# Fitting a minibinder to a nitroreductase surface

The binder covers a patch of a nitroreductase family protein from Eubacteriales, where a mostly helical stretch of acidic, aromatic and basic side chains lies among several loops. Every structure and outcome here is computed, and none has been tested experimentally.

Target sequence: MDAISCIEERQSVRKFLSKPIDRDLITKLVDLAGQIPSWKNAQPTRYAAIDSREILDRLAEEATPDFNSRVLRGAHAAVAVTAVKKRSGFERDGSPSTKYGDGYTFFDCGVSCQTFCLAAKDHGIGTVILGVFDIDKASAILNVPPEEELIALIALGYPDGETPKVKKKDHEKLLRWL

Starting binder, a 68-residue minibinder with three helices: SKSDHSDEFYENIGQYSVEILKEMNREFREVDEEIEKFAKENPGIDPKEFSKIRDKMYDDWYKKYGLL

Co-folded model of the target and the binder:
Amino acid sequence: MDAISCIEERQSVRKFLSKPIDRDLITKLVDLAGQIPSWKNAQPTRYAAIDSREILDRLAEEATPDFNSRVLRGAHAAVAVTAVKKRSGFERDGSPSTKYGDGYTFFDCGVSCQTFCLAAKDHGIGTVILGVFDIDKASAILNVPPEEELIALIALGYPDGETPKVKKKDHEKLLRWL
Amino acid sequence: SKSDHSDEFYENIGQYSVEILKEMNREFREVDEEIEKFAKENPGIDPKEFSKIRDKMYDDWYKKYGLL
């Protein structure tokens, strides 16, 4: 699909069919998400793909509030998005490059998450970015390396039905000219 | 409906105001309870009709919190 259609049609999908997603397809989505620009091309983002029902159910039971647990229990797969610590927005000695501290770590991961979601949409896969979970419990379940921090979980699956469009602000609110 | 999470669980999330998160989750659990009550009160309901009602009740919660 073209970029404009992909951007306009992508929705946060929270209901999924039980149809499995091919691992080769998830691999392709990660490679596409890797094309993002990042702070000084630091490429801080890492992905842990999860298609084990056991692990997804542990996340749902132990690490998420009920409203995100429901999403994980219904998802075929999830991708944990982590960042290498002290890379984006940092000097080689670990000192911050900017007033934002680690802000560009989260900025770069945000660009990564959305690019993954757009690539998924182009392949008919629904996604939702989950930002509310117990970081320590989820990191332990997922064996997140100590040099990385868990930023988000992306639940994914083939959509079950239609997702209502979320109302968005337009240029009258979002844009000012200088 | 199951018991809510402990206060420690919400404090350990760390990504959100504890008060806001507890209220969001409490209201979600209330939606779950209402759906269970509706199912018990309507045991012969058509499964497709039930799914539409259940989905609308969750969607109303999502809309309230700006997620839909």
């Amino acid at each position: 699909m073209d970029a404009i259609s992909c951007i306009e049609e992508r929705q946060s999908v929270r209901k999924f069919l039980s149809k499995p997603i091919d691992r080769d397809l998830i691999t392709k989505l990660v490679d596409l998400a890797g094309q993002i620009p990042s702070w000084k091309n630091a490429q801080p983002t890492r992905y842990a793909a999860i298609d084990s029902r056991e692990i997804l159910d542990r996340l749902a039971e132990e690490a998420t509030p009920d409203f995100n647990s429901r999403v994980l229990r219904g998802a075929h797969a999830a991708v944990a998005v982590t960042a290498v610590k002290k890379r984006s927005g940092f000097e080689r000695d670990g000192s911050p490059s900017t007033k934002y501290g680690d802000g560009y770590t989260f900025f770069d991961c945000g660009v990564s998450c959305q690019t993954f979601c757009l690539a998924a949409k182009d392949h008919g896969i629904g996604t939702v970015i989950l930002g509310v979970f117990d970081i320590d419990k989820a990191s332990a379940i997922l064996n997140v390396p100590p040099e990385e921090e868990l930023i988000a979980l992306i639940a994914l699956g083939y959509p079950d039905g239609e997702t209502p469009k979320v109302k968005k602000k337009d240029h009258e609110k979002l844009l000012r000219w200088l | 409906s199951k018991s809510d999470h402990s206060d420690e669980f919400y404090e350990n999330i760390g990504q959100y105001s504890v008060e806001i998160l507890k209220e969001m989750n409490r209201e979600f659990r209330e939606v779950d309870e209402e759906i269970e009550k509706f199912a018990k009160e309507n045991p012969g309901i058509d499964p497709k009709e039930f799914s539409k009602i259940r989905d609308k009740m969750y969607d109303d919660w999502y809309k309230k919190y700006g997620l839909l």

Each round makes one or more swaps in the parent, the best design so far, and is judged against it. Residues belong to the binder unless marked as the target's.

## Helix 2 and the N-terminal region

Q: Round 1 makes the swap F28->V. Good idea or bad idea for binding?

A: Bad idea; predicted binding drops, and the parent stays. F28, in helix 2, rests against target D66, F67 and R70. Valine is probably too short to cover that patch, though the variant cannot be placed reliably on the target.

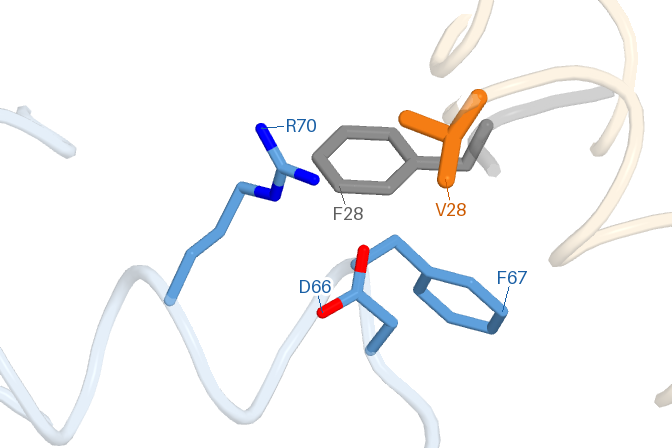
F28->V beside target D66, F67 and R70, with the old side chain gray, the new one orange and target residues blue. These views use one predicted model apiece and draw its polar contacts as dashes; a bond that most other predictions lack is treated as absent in the text.

Q: What's the verdict on round 2's H5->L, I13->A and Q15->F?

A: Neutral, with predicted binding about unchanged, so none is kept. In the N-terminal loop, L5 trades histidine's hydrogen bond to target D66 for packing against target P65. In helix 1, shrinking I13 reduces its packing on target V132 and F133 to a graze nearby, while F15 settles onto target V132. Gains and losses may cancel.

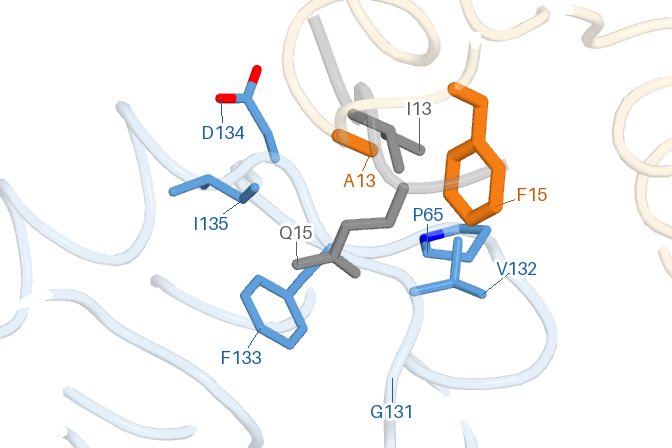
I13->A and Q15->F near target P65 and G131 through I135.

Q: Does H5->F, in round 3, push affinity up or down?

A: Neither direction, the prediction suggests, and the parent stays. Phenylalanine cannot make histidine's hydrogen bond to target D66, so that bond may be dispensable. The variant's placement is too uncertain to say more.

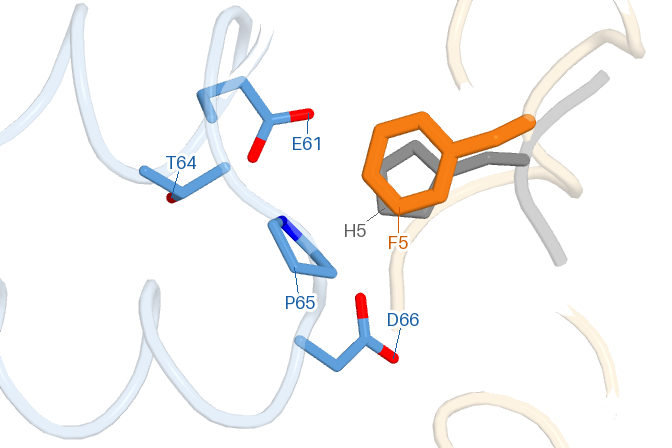
H5->F near target E61, T64, P65 and D66.

Q: Is round 4, with Q15->E, M24->L and F28->Y, a gain or a loss?

A: Seemingly a predicted loss, and all are dropped. In the parent, M24 and F28 both lean on target F67, while Q15 brushes target G131 and V132. A branched leucine or an added hydroxyl could disturb the fit around target F67, but no dependable model emerges and no swap can be blamed individually.

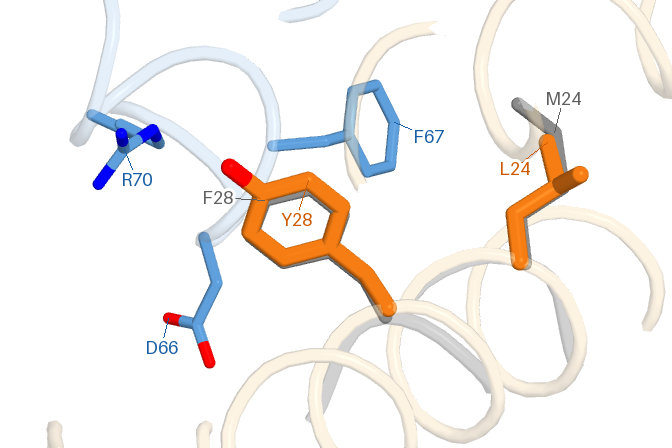
F28->Y and M24->L beside target D66, F67 and R70.

Q: Round 5 brings Q15->P, N25->E and D32->E. Good idea or bad?

A: Neither, really. Predicted binding holds steady, and the parent remains. In helix 2, N25 lies against target P65, D66 and F67 and hydrogen-bonds to the backbone of target D66, whose negative charge is also near D32. The variant's position is unclear, so what the longer glutamates or the proline do is unknown.

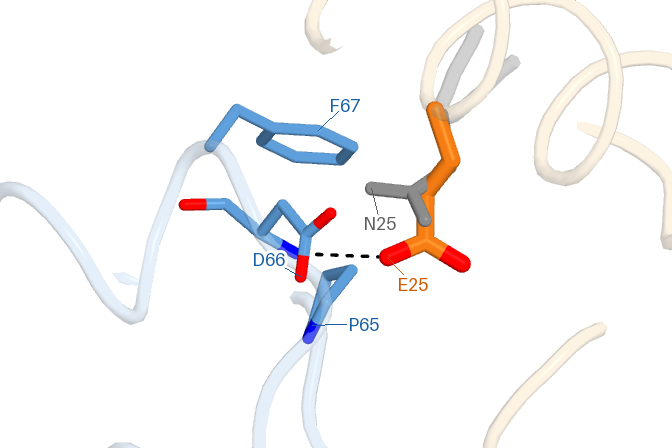
N25->E beside target P65, D66 and F67.

## Around target D66 and P164

Q: What's the verdict on H5->R, N25->D and D59->N in round 6?

A: Favourable: predicted binding improves, and this becomes the parent. R5 forms a salt bridge with target D66 and hydrogen-bonds to the backbone of target E61 and T64, a job suited to arginine's long, positive side chain. D25 keeps asparagine's contacts and adds a hydrogen bond to the backbone of target F67, despite sitting near the like charge of target D66. N59, in helix 3, moves from grazing target P164 to packing against it.

Elsewhere, I13 gains contact with target P65 and S51 hydrogen-bonds to target K15, while F9 leaves target A63 and D32 is no longer close to target D66. The credit belongs to the swaps as a group.

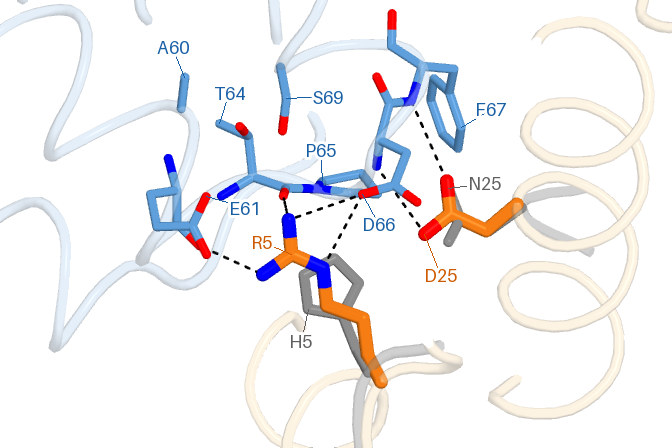
N25->D and H5->R among target A60, E61, T64 through F67, and S69.

Q: Round 7 tries K63->R. Does affinity go up or down?

A: Neither way, as modelled, so the swap is left out. K63, in helix 3, has no lasting target contact, and arginine keeps the charge while only skimming target P164.

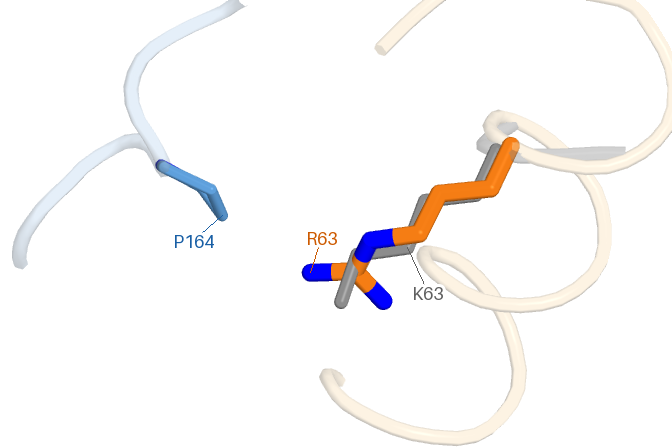
K63->R near target P164.

Q: Would you call round 8's D25->S a gain or a loss?

A: A predicted loss; D25 stays. Aspartate nestles against target P65, D66 and F67 and bonds to the backbone there. Serine may be too short to do both, although the variant yields no trustworthy arrangement to confirm this.

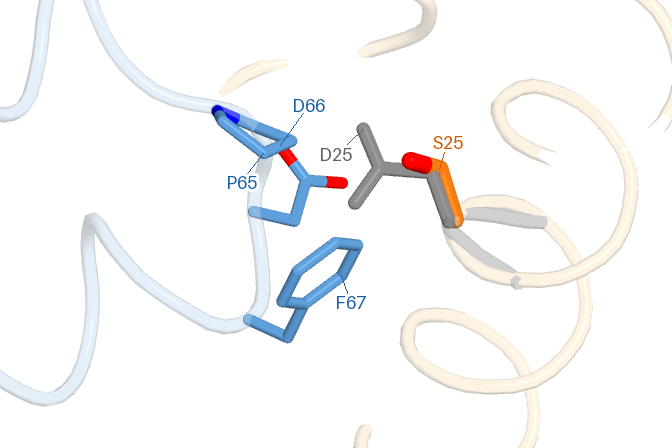
D25->S beside target P65, D66 and F67.

## Helix 3 and positions off the interface

Q: Is R54->E, in round 9, a good idea for binding?

A: Good idea; predicted affinity rises, and the swap is carried forward. R54, in helix 3, holds a positive charge close to target K15. Glutamate makes only glancing contact with that lysine here, so the benefit probably comes from replacing repulsion with a compatible charge.

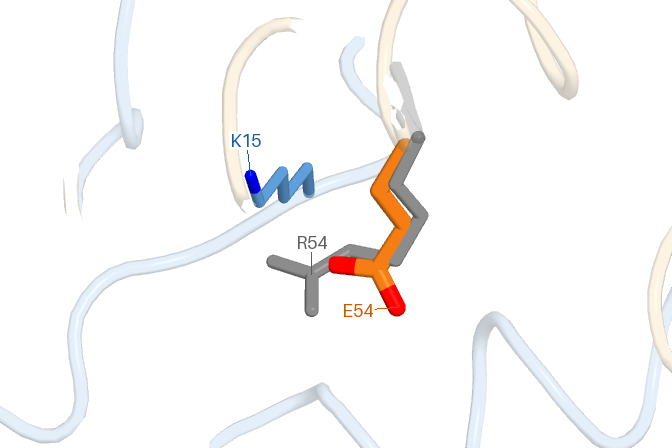
R54->E near target K15.

Q: What's the verdict on round 10's E23->K?

A: Favourable, with stronger predicted binding, so K23 joins the parent. Neither side chain at this helix 2 position touches the target consistently, and contacts do not explain the gain.

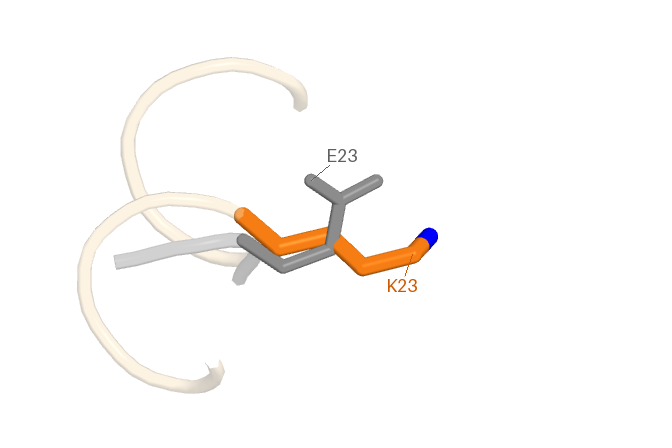
E23->K, with no target residue close enough to draw.

Q: Which way does I53->V move affinity in round 11?

A: Neither way, by the prediction, and I53 stays. Both side chains at this helix 3 position lack steady target contact. Elsewhere, Y16 picks up target V132, L68 picks up target V166, and K2 moves away from target R73, to no apparent net effect.

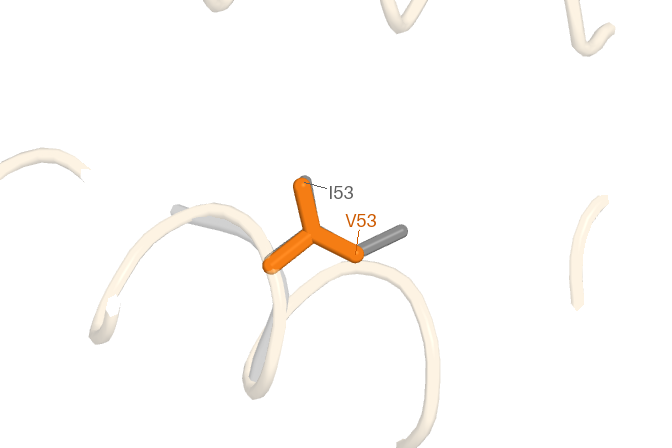
I53->V, with no target residue within drawing range.

## Helix 1 and its partner helices

Q: Is N12->D, in round 12, a gain or a loss?

A: Seemingly a loss in predicted binding, so it is discarded. N12, in helix 1, only brushes target D134 in this parent. Aspartate is similar in size but puts one negative charge beside another, a likely source of repulsion. Q15 also loses its packing on target V132.

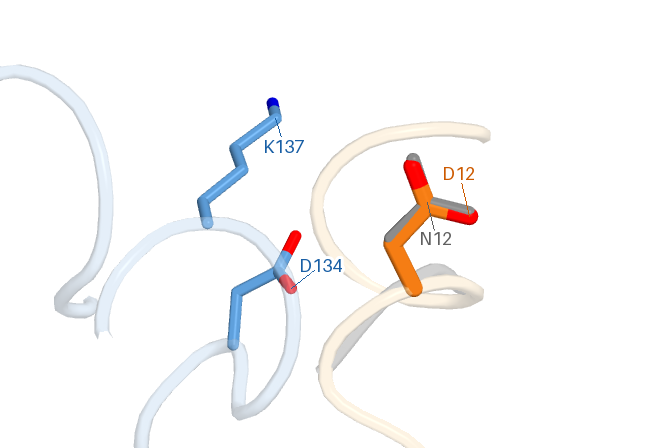
N12->D near target D134 and K137.

Q: Round 13 makes E11->K. Good idea or bad?

A: Good idea; computed affinity rises, and K11 is kept. This helix 1 position has no regular target contact before or after. R29 stops packing against target D66, which offers no explanation for the improvement.

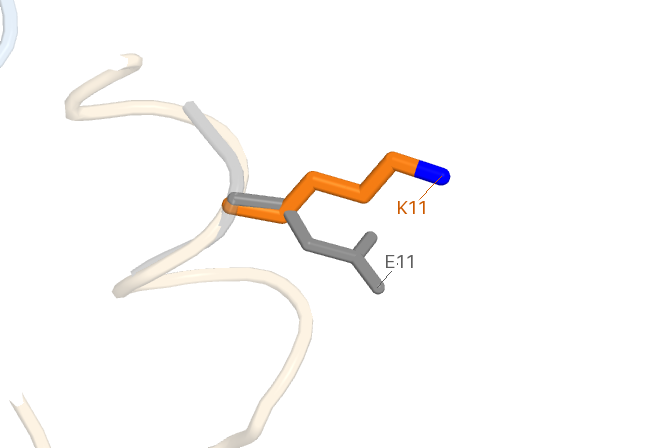
E11->K, with no target residue near enough to show.

Q: What's the verdict when round 14 applies K63->R to the current parent?

A: Neutral. Predicted binding is about unchanged, and lysine remains. Arginine again just grazes target P164, apparently too lightly to matter.

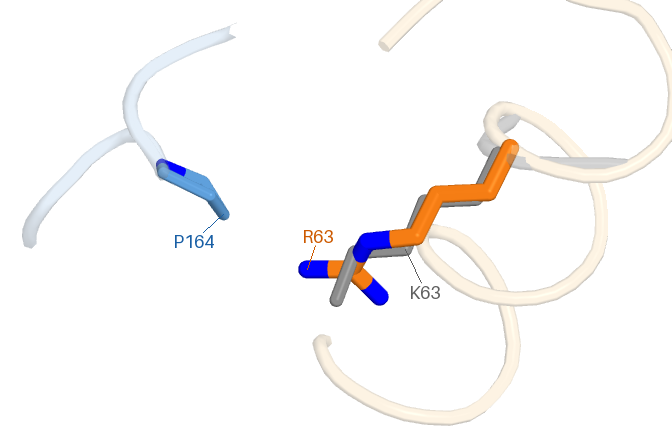
K63->R beside target P164.

Q: Do N12->W, F28->Q and R29->L push affinity up or down in round 15?

A: Far down, in the prediction, and all are rejected. The swaps remove the ring that covers target D66, F67 and R70, remove R29's salt bridge to target D66, and put a bulky tryptophan where asparagine skims target D134. Any could contribute, and no reliable complex is available to separate them.

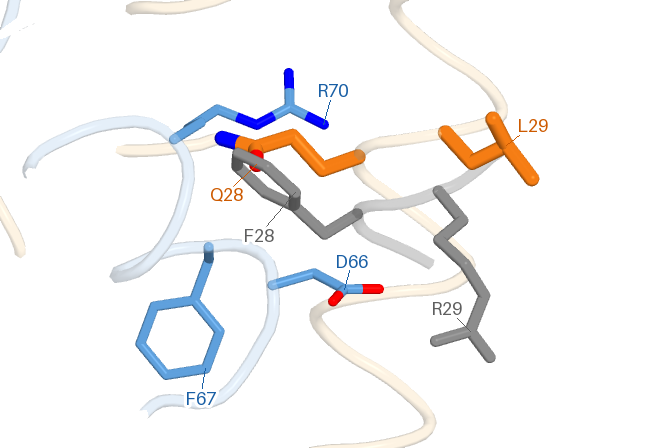
F28->Q and R29->L beside target D66, F67 and R70.

Q: Is round 16, with Q15->F, D32->E and K63->R, a gain or a loss?

A: Seemingly a predicted gain, and all are kept. F15 has no steady target contact, giving up glutamine's hydrogen bond to the backbone of target G131 and its packing on target V132. E32 and R63 newly brush target R70 and P164, respectively. Elsewhere, L21 gains packing on target P65 and R29 regains it on target D66. A better seating of helix 2 might help, but the contacts single out no swap, and K63->R alone is neutral.

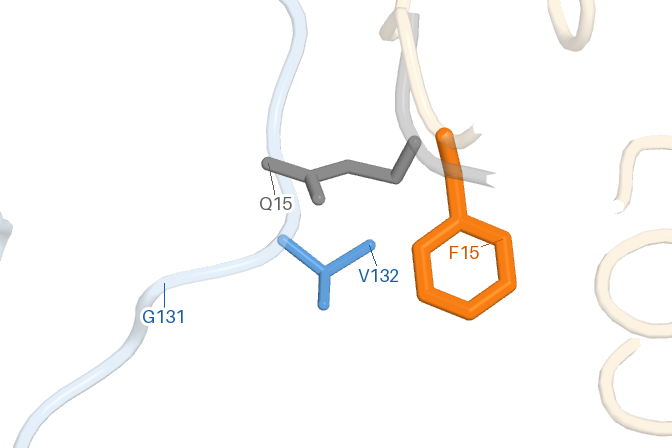
Q15->F near target G131 and V132.

## The whole interface

Round 16 gives the best design, with a confidently modelled interface and far better predicted binding than the start. It carries H5->R, E11->K, Q15->F, E23->K, N25->D, D32->E, R54->E, D59->N and K63->R.

Final binder: SKSDRSDEFYKNIGFYSVEILKKMDREFREVEEEIEKFAKENPGIDPKEFSKIEDKMYNDWYRKYGLL

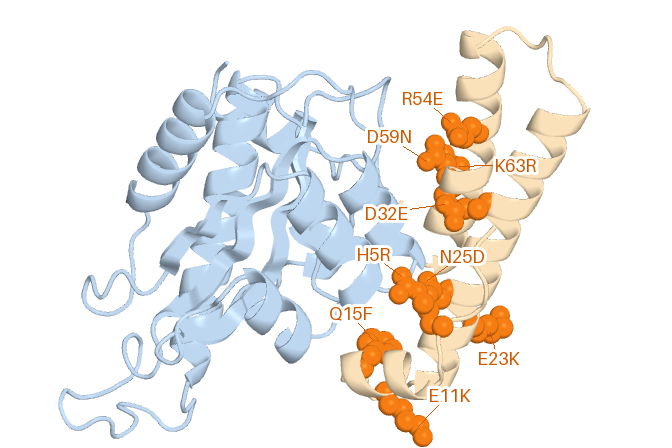
The whole final complex, with the target pale blue, the binder pale orange and side chains that differ from the start as orange spheres.

The predictions favor a nonpolar cradle for target F67, built from L21, M24, F28 and W61, with F9 and I13 against target P65. Phenylalanine looks best at position 28: every variant replacing it fares worse, though only valine is tried alone.

Around target D66, they favor arginines at positions 5 and 29 for salt bridges, and aspartate at 25 for backbone hydrogen bonds. Target K15 suits the acidic E54 and D55, both salt-bridged to it in the final model. Y58 and Y62 meet target R70, Y62 and the L67 backbone hold target R14, and L68 covers target P164. K11 and K23 are favored for reasons the contacts do not reveal.

The predictions argue against shrinking F28 or D25, placing a positive charge at position 54 beside target K15, or placing an acid at position 12 beside target D134.